Q: How does a binder grip a surface where greasy side chains sit among charged ones? It has to cover the former without leaving the latter short of water or partners. The target here is the NifU-like iron-sulfur cluster biosynthesis protein of Desulfomonile tiedjei, and the binder is a helical minibinder of 94 residues.

Target: MDRDKDVFDDLEGMVVEEAKQKYSATVIDHFLNPRNTGIPESFDCYTYMSGICGDTIGIYVGFDNGRIARTGFVTNGCGPTVACSSAITCMVEGATLEEAMSITGKQLIEYLGGLPIENTHCADLAVNTLRGALAKMT

Starting binder: QLTKREILEELFERLDILLERLAEEYENGEDSEELWEEVEEVLRMILEALRDRDDDDITERDFDHMMKRFVDFFRDARQLYRLARRRRRRREQQ

Modelled complex:
């Protein structure tokens, strides 16, 4: 019967259960429910970068009163690349240029609760793309 | 006999067709429970095939891309399903 619970609640549970064998809860959350997707209505800087594997990340950043107020990302990459892009845009909300420039791949991986070794390049790509965009502000 | 990769591609093609039909039904004020049951069945088949990692030649990268395809479809289908359910509940309460 399941009037109050839809079929997609059950399926989401199955996806989460399967993904937990490889990824942290935080990675799974950012993969299933990515934040800041797309290009924001206004922005001050952006860039696109491609990694060795062929994944491309674009990151857009907008400032209000010296702090990051808007972000967006676009990617053609796999799940871990989406999760890293989503997470890094969340990490820099409210940050100054200096604070955002200081974020490392290690800090991004820690924020995500870990990544398999084969996916750590996704974190480096996200950080480098963010830094590349922010460098245009200087 | 079809490979796991070929089976997955056929299942994804079927999902595209089903979602397109369901989107058309929604525009026409229709809500076929049978089509949603088929979507559920196909989604479960894809997830089960992806879970059985040890029996195929699908690379880790191919797996990651197929999982992303699945999640993208899942999110679109979930949104449409919930819109259709909300409209049905309003009609039943009127």
């Amino acid at each position: 019967m399941d009037r109050d619970k839809d079929v997609f609640d059950d399926l989401e549970g199955m996806v989460v259960e399967e993904a937990k064998q490889k990824y942290s809860a935080t990675v799974i959350d950012h993969f299933l429910n990515p934040r800041n997707t797309g290009i924001p209505e206004s922005f001050d800087c952006y860039t696109y970068m491609s990694g060795i594997c062929g994944d491309t990340i674009g990151i857009y950043v907008g400032f209000d009163n010296g702090r990051i107020a808007r972000t967006g990302f676009v990617t053609n990459g796999c799940g871990p690349t989406v999760a890293c892009s989503s997470a890094i845009t969340c990490m820099v909300e409210g940050a100054t240029l200096e604070e955002a420039m200081s974020i490392t791949g290690k800090q991004l991986i820690e924020y995500l609760g870990g990544l398999p070794i084969e996916n750590t390049h996704c974190a480096d790509l996200a950080v480098n793309t963010l830094r590349g965009a922010l460098a245009k502000m200087t | 006999q079809l490979t796991k990769r070929e089976i997955l591609e056929e299942l994804f093609e079927r999902l595209d067709i089903l979602l397109e039909r369901l989107a058309e039904e929604y525009e026409n004020g229709e809500d076929s429970e049978e089509l949603w049951e088929e979507v559920e069945e196909v989604l479960r088949m894809i997830l089960e095939a992806l879970r059985d990692r040890d029996d195929d030649d699908i690379t880790e990268r191919d797996f990651d891309h197929m999982m992303k395809r699945f999640v993208d479809f899942f999110r679109d289908a979930r949104q449409l399903y919930r819109l259709a359910r909300r409209r049905r509940r309003r009609r039943e309460q009127q």

A: The binder's second and third helices meet the target's acidic N-terminal region and reach across to the loops bearing target C53 and C78. All structures and outcomes here are computed, and none has been measured in an experiment.

Q: Taking the starting binder as the working design, evaluate the effect of the swaps E40->V/F63->Y on affinity.

A: Predicted affinity increases, and this variant becomes the working design. On helix 2, E40 touched target V7, while valine reaches target F8 too, in a shifted pose. Removing a charge beside these nonpolar residues may help. Position 63 has no steady contact before or after, but the swaps cannot be credited separately.

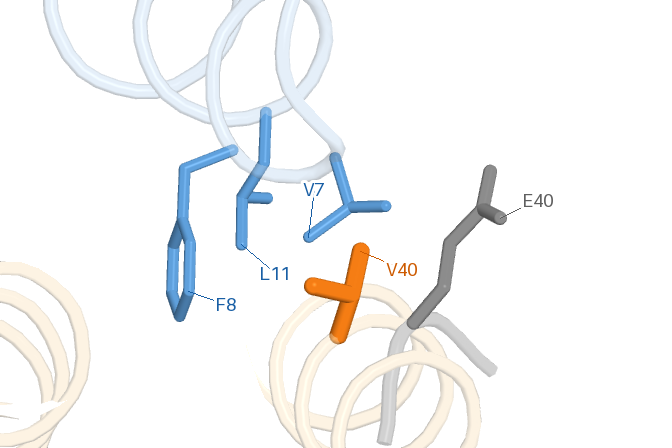
E40->V beside target V7, F8 and L11, with the old side chain gray, the new one orange and target residues blue. These views use one predicted model apiece and draw its polar contacts as dashes; the discussion ignores those that don't recur across predictions.

Q: Imagine the working design with only E33->Q/H65->R/A77->G changed. How would its affinity compare?

A: It is predicted to be comparable, so the working design stays. Losing the methyl of A77 on helix 3 leaves little contact with target F8, though binder L43 now meets that ring, perhaps compensating. Position 33 still only grazes target V7, and 65 has no steady partner.

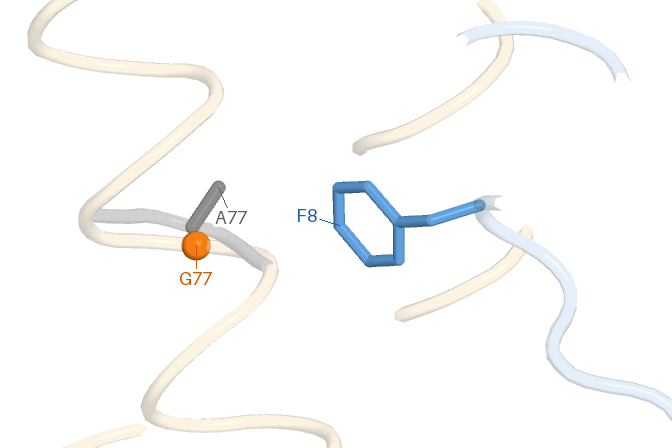
A77->G beside target F8.

Q: Give a verdict on A23->Q/R51->A/A77->G: tighter, looser or the same?

A: Tighter, by prediction, and all three swaps carry forward. Positions 51 and 77 largely let go of target E18 and F8 respectively, while 23, on helix 1, stays out of contact. The pose shifts, giving binder E60 a salt bridge to target K22 and binder R61 a hydrogen bond to the target C53 backbone. That resettling may explain the gain.

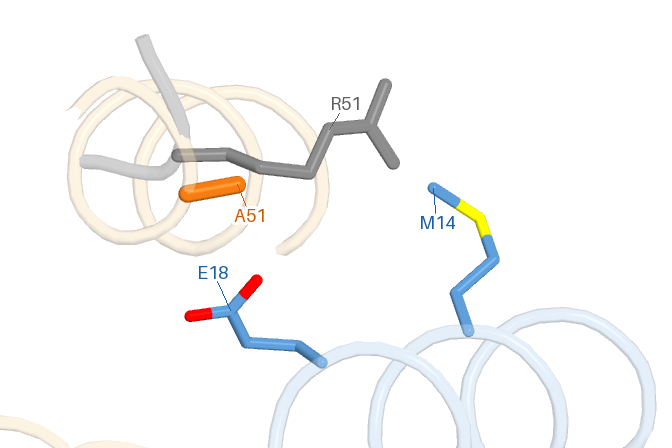
R51->A near target M14 and E18.

Q: What does V40->M/F74->H do to affinity?

A: Predicted affinity falls sharply, and the variant is dropped. Methionine extends from target V7 to F8 and L11. Histidine, on helix 3, keeps phenylalanine's neighbors, target F8, L11 and E12, and adds a hydrogen bond to the F8 backbone. A polar ring may be costly to bury here, or methionine may crowd the patch.

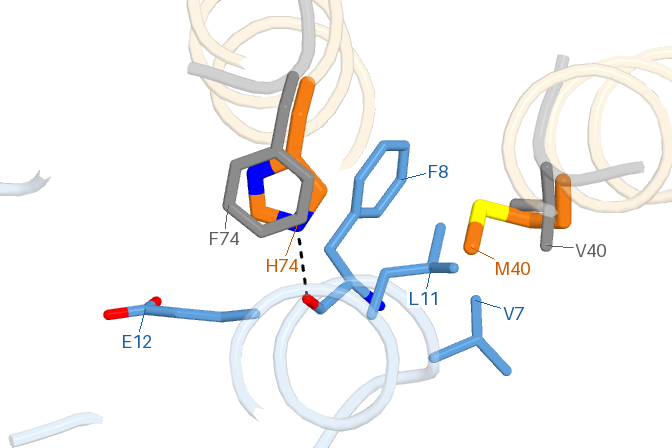
V40->M/F74->H among target V7, F8, L11 and E12.

Q: How would a variant with V40->S/E60->S compare?

A: Its modelled affinity is roughly unchanged, and it is not kept. S40 only brushes target V7 and L11. On helix 3, E60 paired with target K22 but sat near the like charge of target E118, whereas serine hydrogen-bonds to both. A loss at one position could be masking a gain at the other.

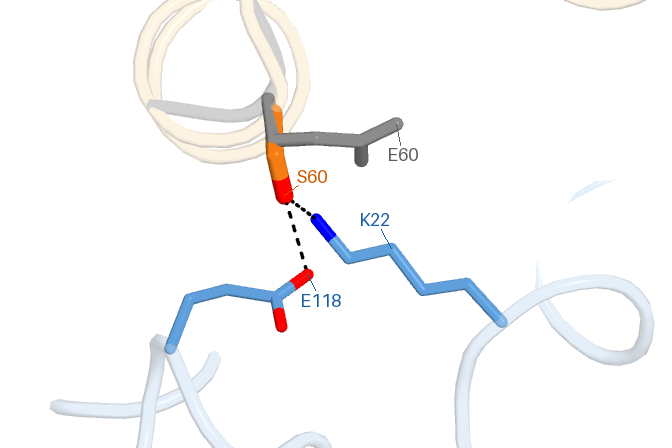
E60->S beside target K22 and E118.

Q: Is binding tighter, looser or the same with R44->K/M66->L?

A: Tighter in the prediction, making this the working design. R44, on helix 2, only skimmed target L11 and M14, while lysine settles against M14, where its slim hydrocarbon stem may fit better. Binder Y81 also gains target V7. Position 66 has no steady target contact, though leucine could help indirectly.

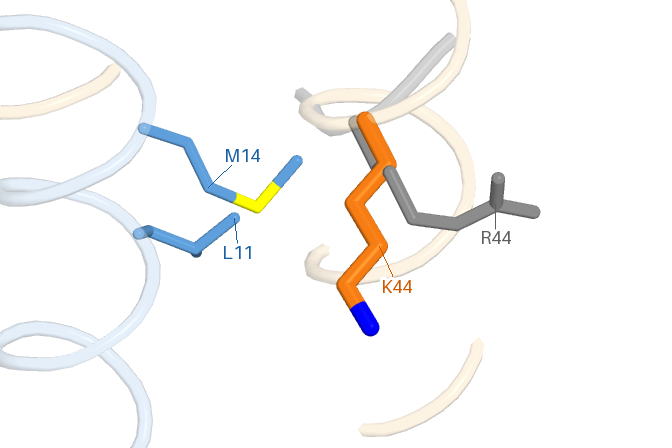
R44->K beside target L11 and M14.

Q: Evaluate V42->T/Y81->F.

A: No effect on affinity is discernible in the prediction, and neither swap is kept. Phenylalanine, late in helix 3, loses tyrosine's hydrogen bonds to the backbone of target R3 and K5 but still lies against target D6, V7 and F8. The hydroxyl therefore seems dispensable. Position 42 stays off the interface.

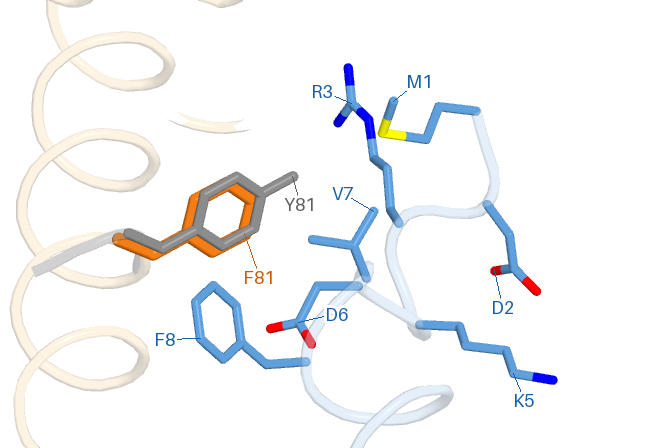
Y81->F along the target's N-terminal stretch, including R3, K5, D6, V7 and F8.

Q: Suppose the only changes are Y63->M/D64->E/K68->R. Where does affinity land?

A: At about the same predicted level, so the working design stands. Methionine gives up the contacts Y63 has by now made with target E18, K22 and Y23. E64 keeps the salt bridge to target K22 but loses hydrogen bonds to target Y23 and N119. R68 trades some of lysine's packing for hydrogen bonds to the backbone of target T75 and G77, which may offset those losses.

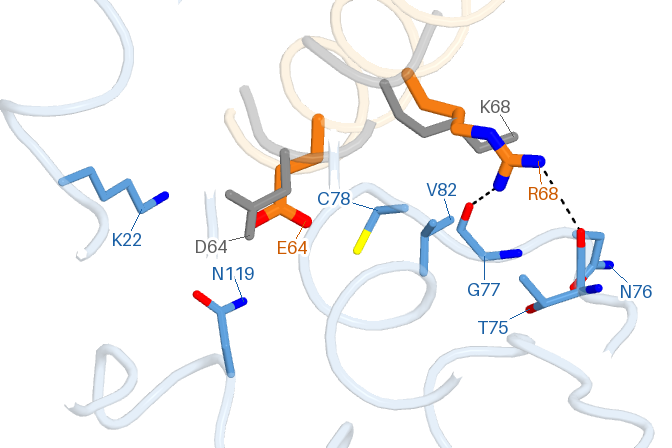
D64->E/K68->R near target K22, T75, G77, C78, V82 and N119.

Q: What is the verdict on L47->V/F74->R?

A: Far looser, as predicted, and the variant is discarded. L47 lay against target M14, V15 and E18, and F74 against target F8, L11 and E12. The variant cannot be placed reliably on the target, so its contacts are unknown. Shortening one hydrophobic side chain and charging another plausibly undermines the interface's core.

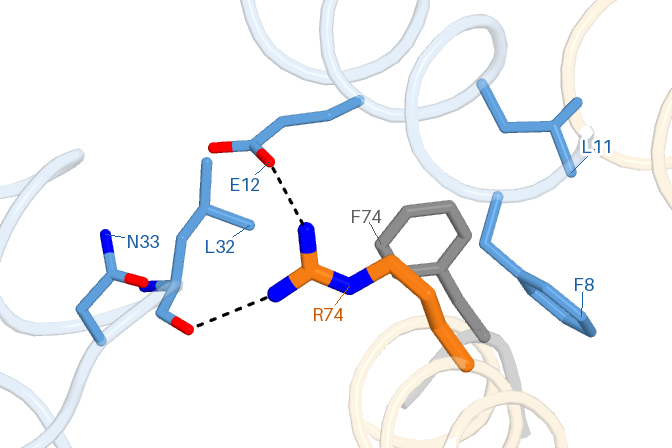
F74->R with target F8, L11, E12, L32 and N33.

Q: How does F74->M/R88->H affect affinity?

A: Computed affinity decreases, so both swaps are left behind. Methionine keeps the neighbors of F74 and adds target V15, though a flexible chain may fill the space less well than a flat ring. H88 loses arginine's salt bridge to target D4 and its hold on target R3. Either swap could be responsible.

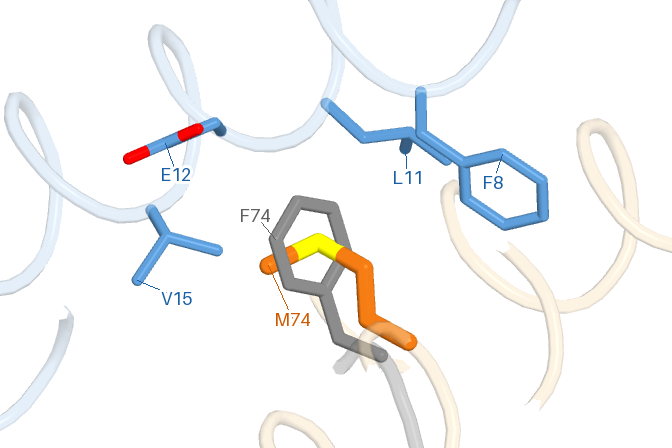
F74->M among target F8, L11, E12 and V15.

Q: Picture L43->P/E60->M/Y81->F beside the working design. How does it compare?

A: Lower affinity is expected, and it is set aside. Proline keeps target L11 but loses target F8, and probably strains helix 2 because it lacks a backbone NH. M60 replaces the salt bridge to target K22 with simple contact. F81 again loses its hydrogen bonds, but that swap was tolerated earlier, making the others likelier causes.

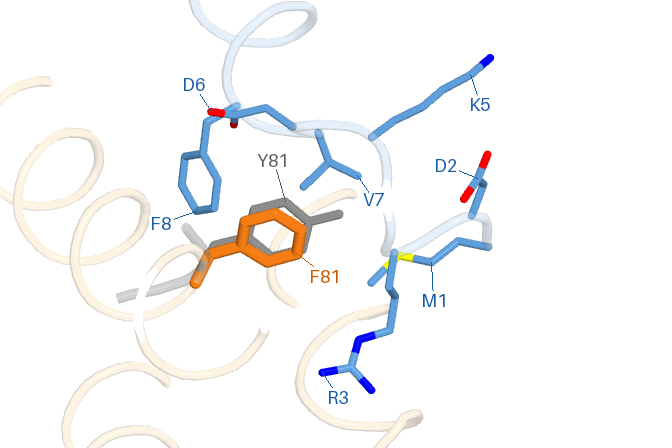
Y81->F near target R3, K5, D6, V7 and F8.

Q: Tighter, looser or the same for W36->Y/E60->N/R88->N?

A: The same, by prediction, and nothing carries forward. Tyrosine covers target F8 as tryptophan did. N60 gives up target K22 but removes the like charge beside target E118. N88 loses target R3 and D4, which hints that position 74 mattered more than 88 in the F74->M/R88->H variant.

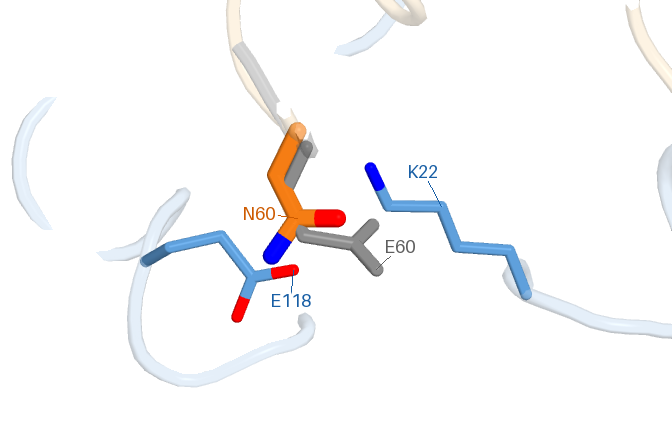
E60->N beside target K22 and E118.

Q: Evaluate the effect of E60->S/R75->H.

A: Predicted affinity increases, and this becomes the working design. Serine hydrogen-bonds to target K22 and E118, and a small neutral hydroxyl may suit these opposite charges better than an acid that repels one. At 75, the hydrogen bond moves from the backbone of target F31 to that of L32. Neither swap is tested alone.

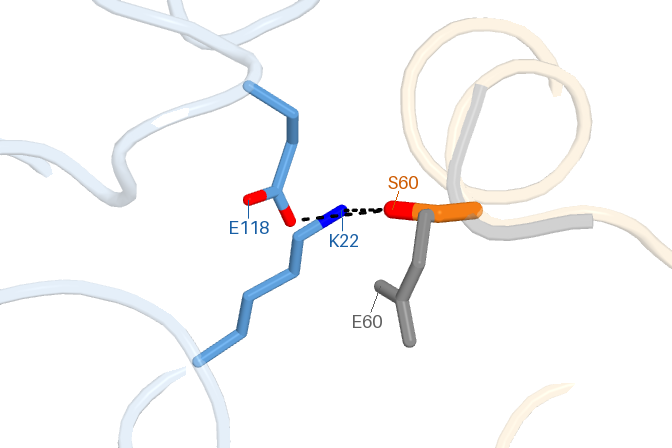
E60->S with target K22 and E118.

Q: Imagine L43->I/R78->Y on that background. How would it compare?

A: Its predicted affinity is much lower, and it is rejected. Y78 still touches target F8 but cannot replace arginine's salt bridge to target E12. Isoleucine keeps target L11 and loses F8, and binder R82 loses its bridge to target D6. Both charge pairing and nonpolar fit probably suffer.

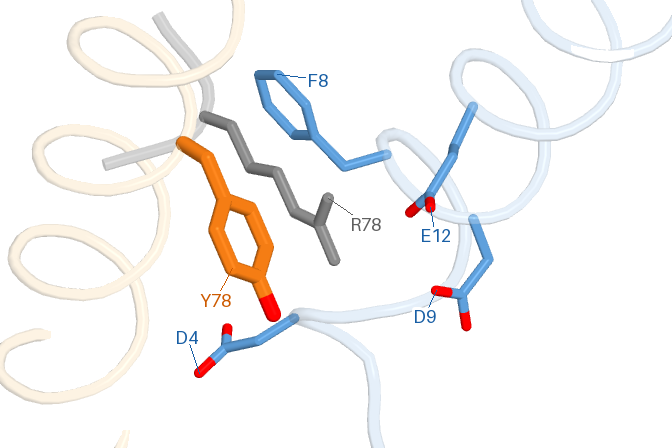
R78->Y near target D4, F8, D9 and E12.

Q: Your verdict on E33->T/R85->K?

A: The same modelled binding, so the working design holds. T33 loses contact with target M1. K85 exchanges a salt bridge with target D6 for a hydrogen bond to the target D4 backbone, while binder R89 pairs with that aspartate's side chain. This acidic stretch seems to offer alternative partners.

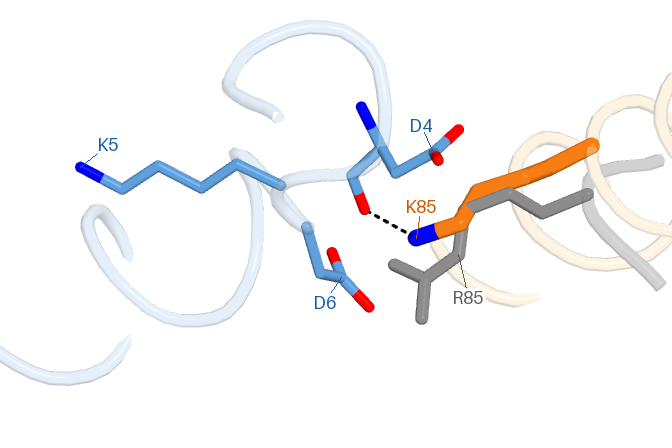
R85->K beside target D4, K5 and D6.

Q: What effect does E33->W/S60->Y/R85->E have?

A: Affinity is predicted to decrease, and the variant is dropped. Tryptophan touches target R3 as well as M1. However, Y60 merely leans on target E118, without serine's hydrogen bonds, and E85 loses the bridge to target D6 while adding an acid near an acidic stretch. These polar losses may outweigh the added contact.

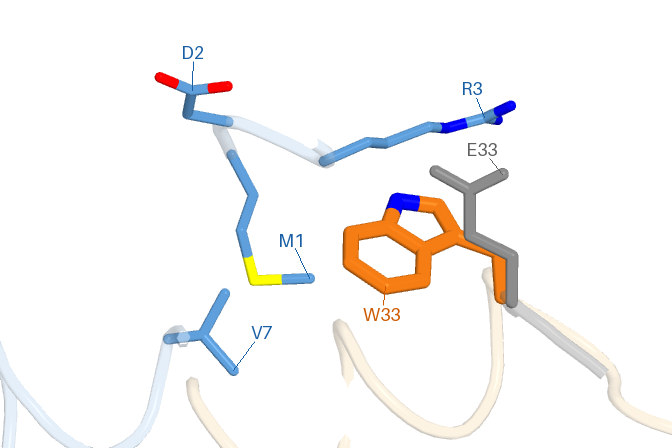
E33->W beside target M1, D2, R3 and V7.

Q: How would K44->I/L47->F compare with the working design?

A: Much lower in computed affinity, so it is not adopted. I44 still meets target M14, but F47 loses that residue while keeping target V15 and E18. Binder R53 also loses its salt bridge to target E18, and binder S60 its bonds to target K22. The bulkier ring may be disturbing how helix 2 sits, though isoleucine could contribute.

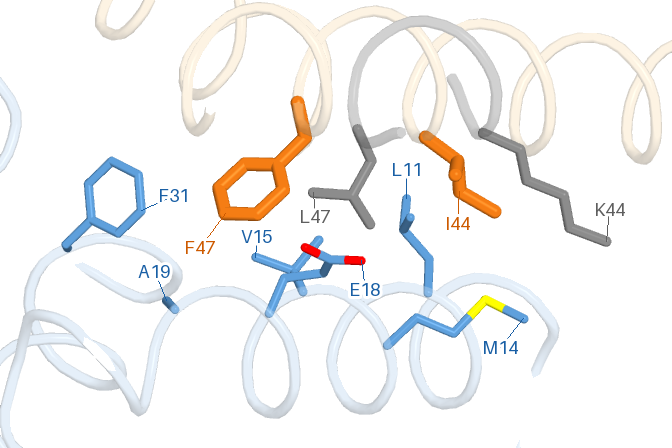
K44->I/L47->F near target L11, M14, V15 and E18.

Q: Give a verdict on Y63->K/D64->S/K68->R.

A: Far looser in the prediction, and it is discarded. K63 loses tyrosine's contacts. S64 retains target C78 but loses the bonds to target K22, Y23 and N119. R68 again reaches the backbone of target T75 and G77. The tolerated Y63->M/D64->E/K68->R variant kept an acid at 64, so losing that charge, or adding a positive one at 63 near target K22, is the likely cost.

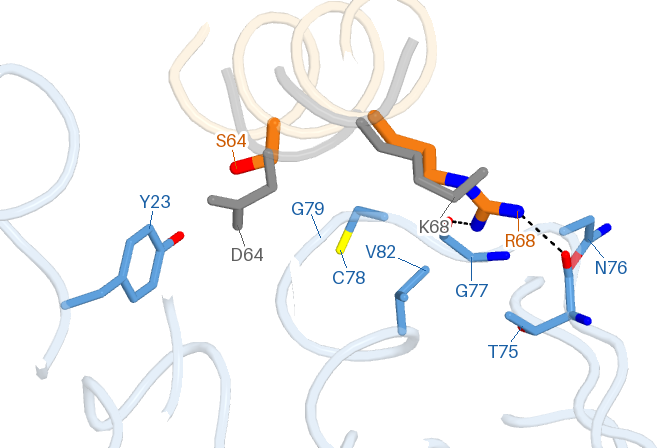
D64->S/K68->R near target Y23, T75, G77, C78 and V82.

Q: Evaluate F74->A/R85->K.

A: Predicted affinity decreases, and the working design is unchanged. Alanine scarcely reaches target F8 and L11, which the ring covered, and binder L43 loses target F8 too. K85 has no steady partner in place of target D6, but that swap was tolerated before, pointing to the missing ring.

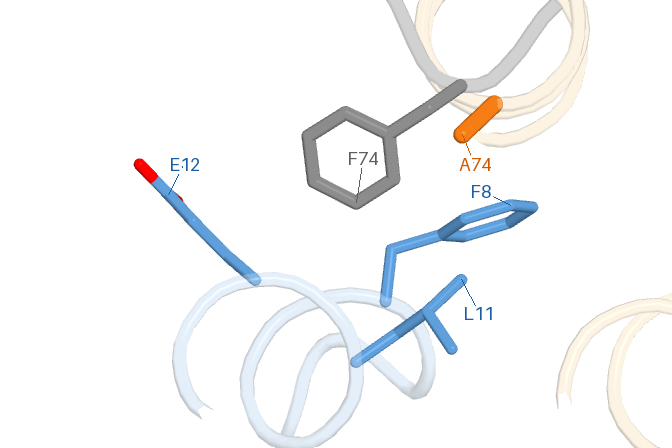
F74->A beside target F8, L11 and E12.

Q: Which design comes out best overall?

A: The one carrying A23->Q/E40->V/R44->K/R51->A/E60->S/F63->Y/M66->L/R75->H/A77->G. It is predicted to bind far better than the start, and its interface is modelled with confidence.

Final binder: QLTKREILEELFERLDILLERLQEEYENGEDSEELWEEVVEVLKMILEALADRDDDDITSRDYDHLMKRFVDFFHDGRQLYRLARRRRRRREQQ

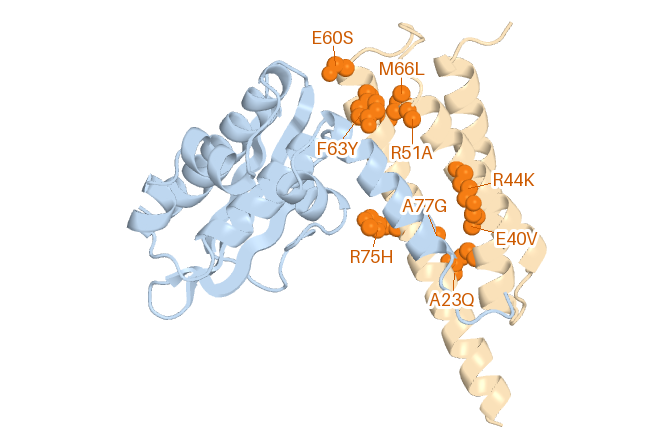
The final complex, with the target pale blue, the binder pale orange and side chains that differ from the start as orange spheres.

Q: So what does this target want from a binder?

A: The predictions favor a closely fitted nonpolar face over target V7, F8, L11, M14 and V15. On the binder, that means phenylalanine at 74, leucines at 43 and 47, and rings at 36 and 81, with V40 and the stem of K44 alongside.

Around that face, they favor matched polar groups: arginine at 78 for target E12, basic residues at 82 and 85 for the target's N-terminal aspartates, an acid at 64 for target K22, and a small neutral serine at 60 between target K22 and E118.

Because the swaps come in groups, blame for any single one is an inference. Still, the predictions argue against replacing F74, reshaping either leucine, putting proline in helix 2, placing bulky side chains at 60, or removing the charges at 64 and 78.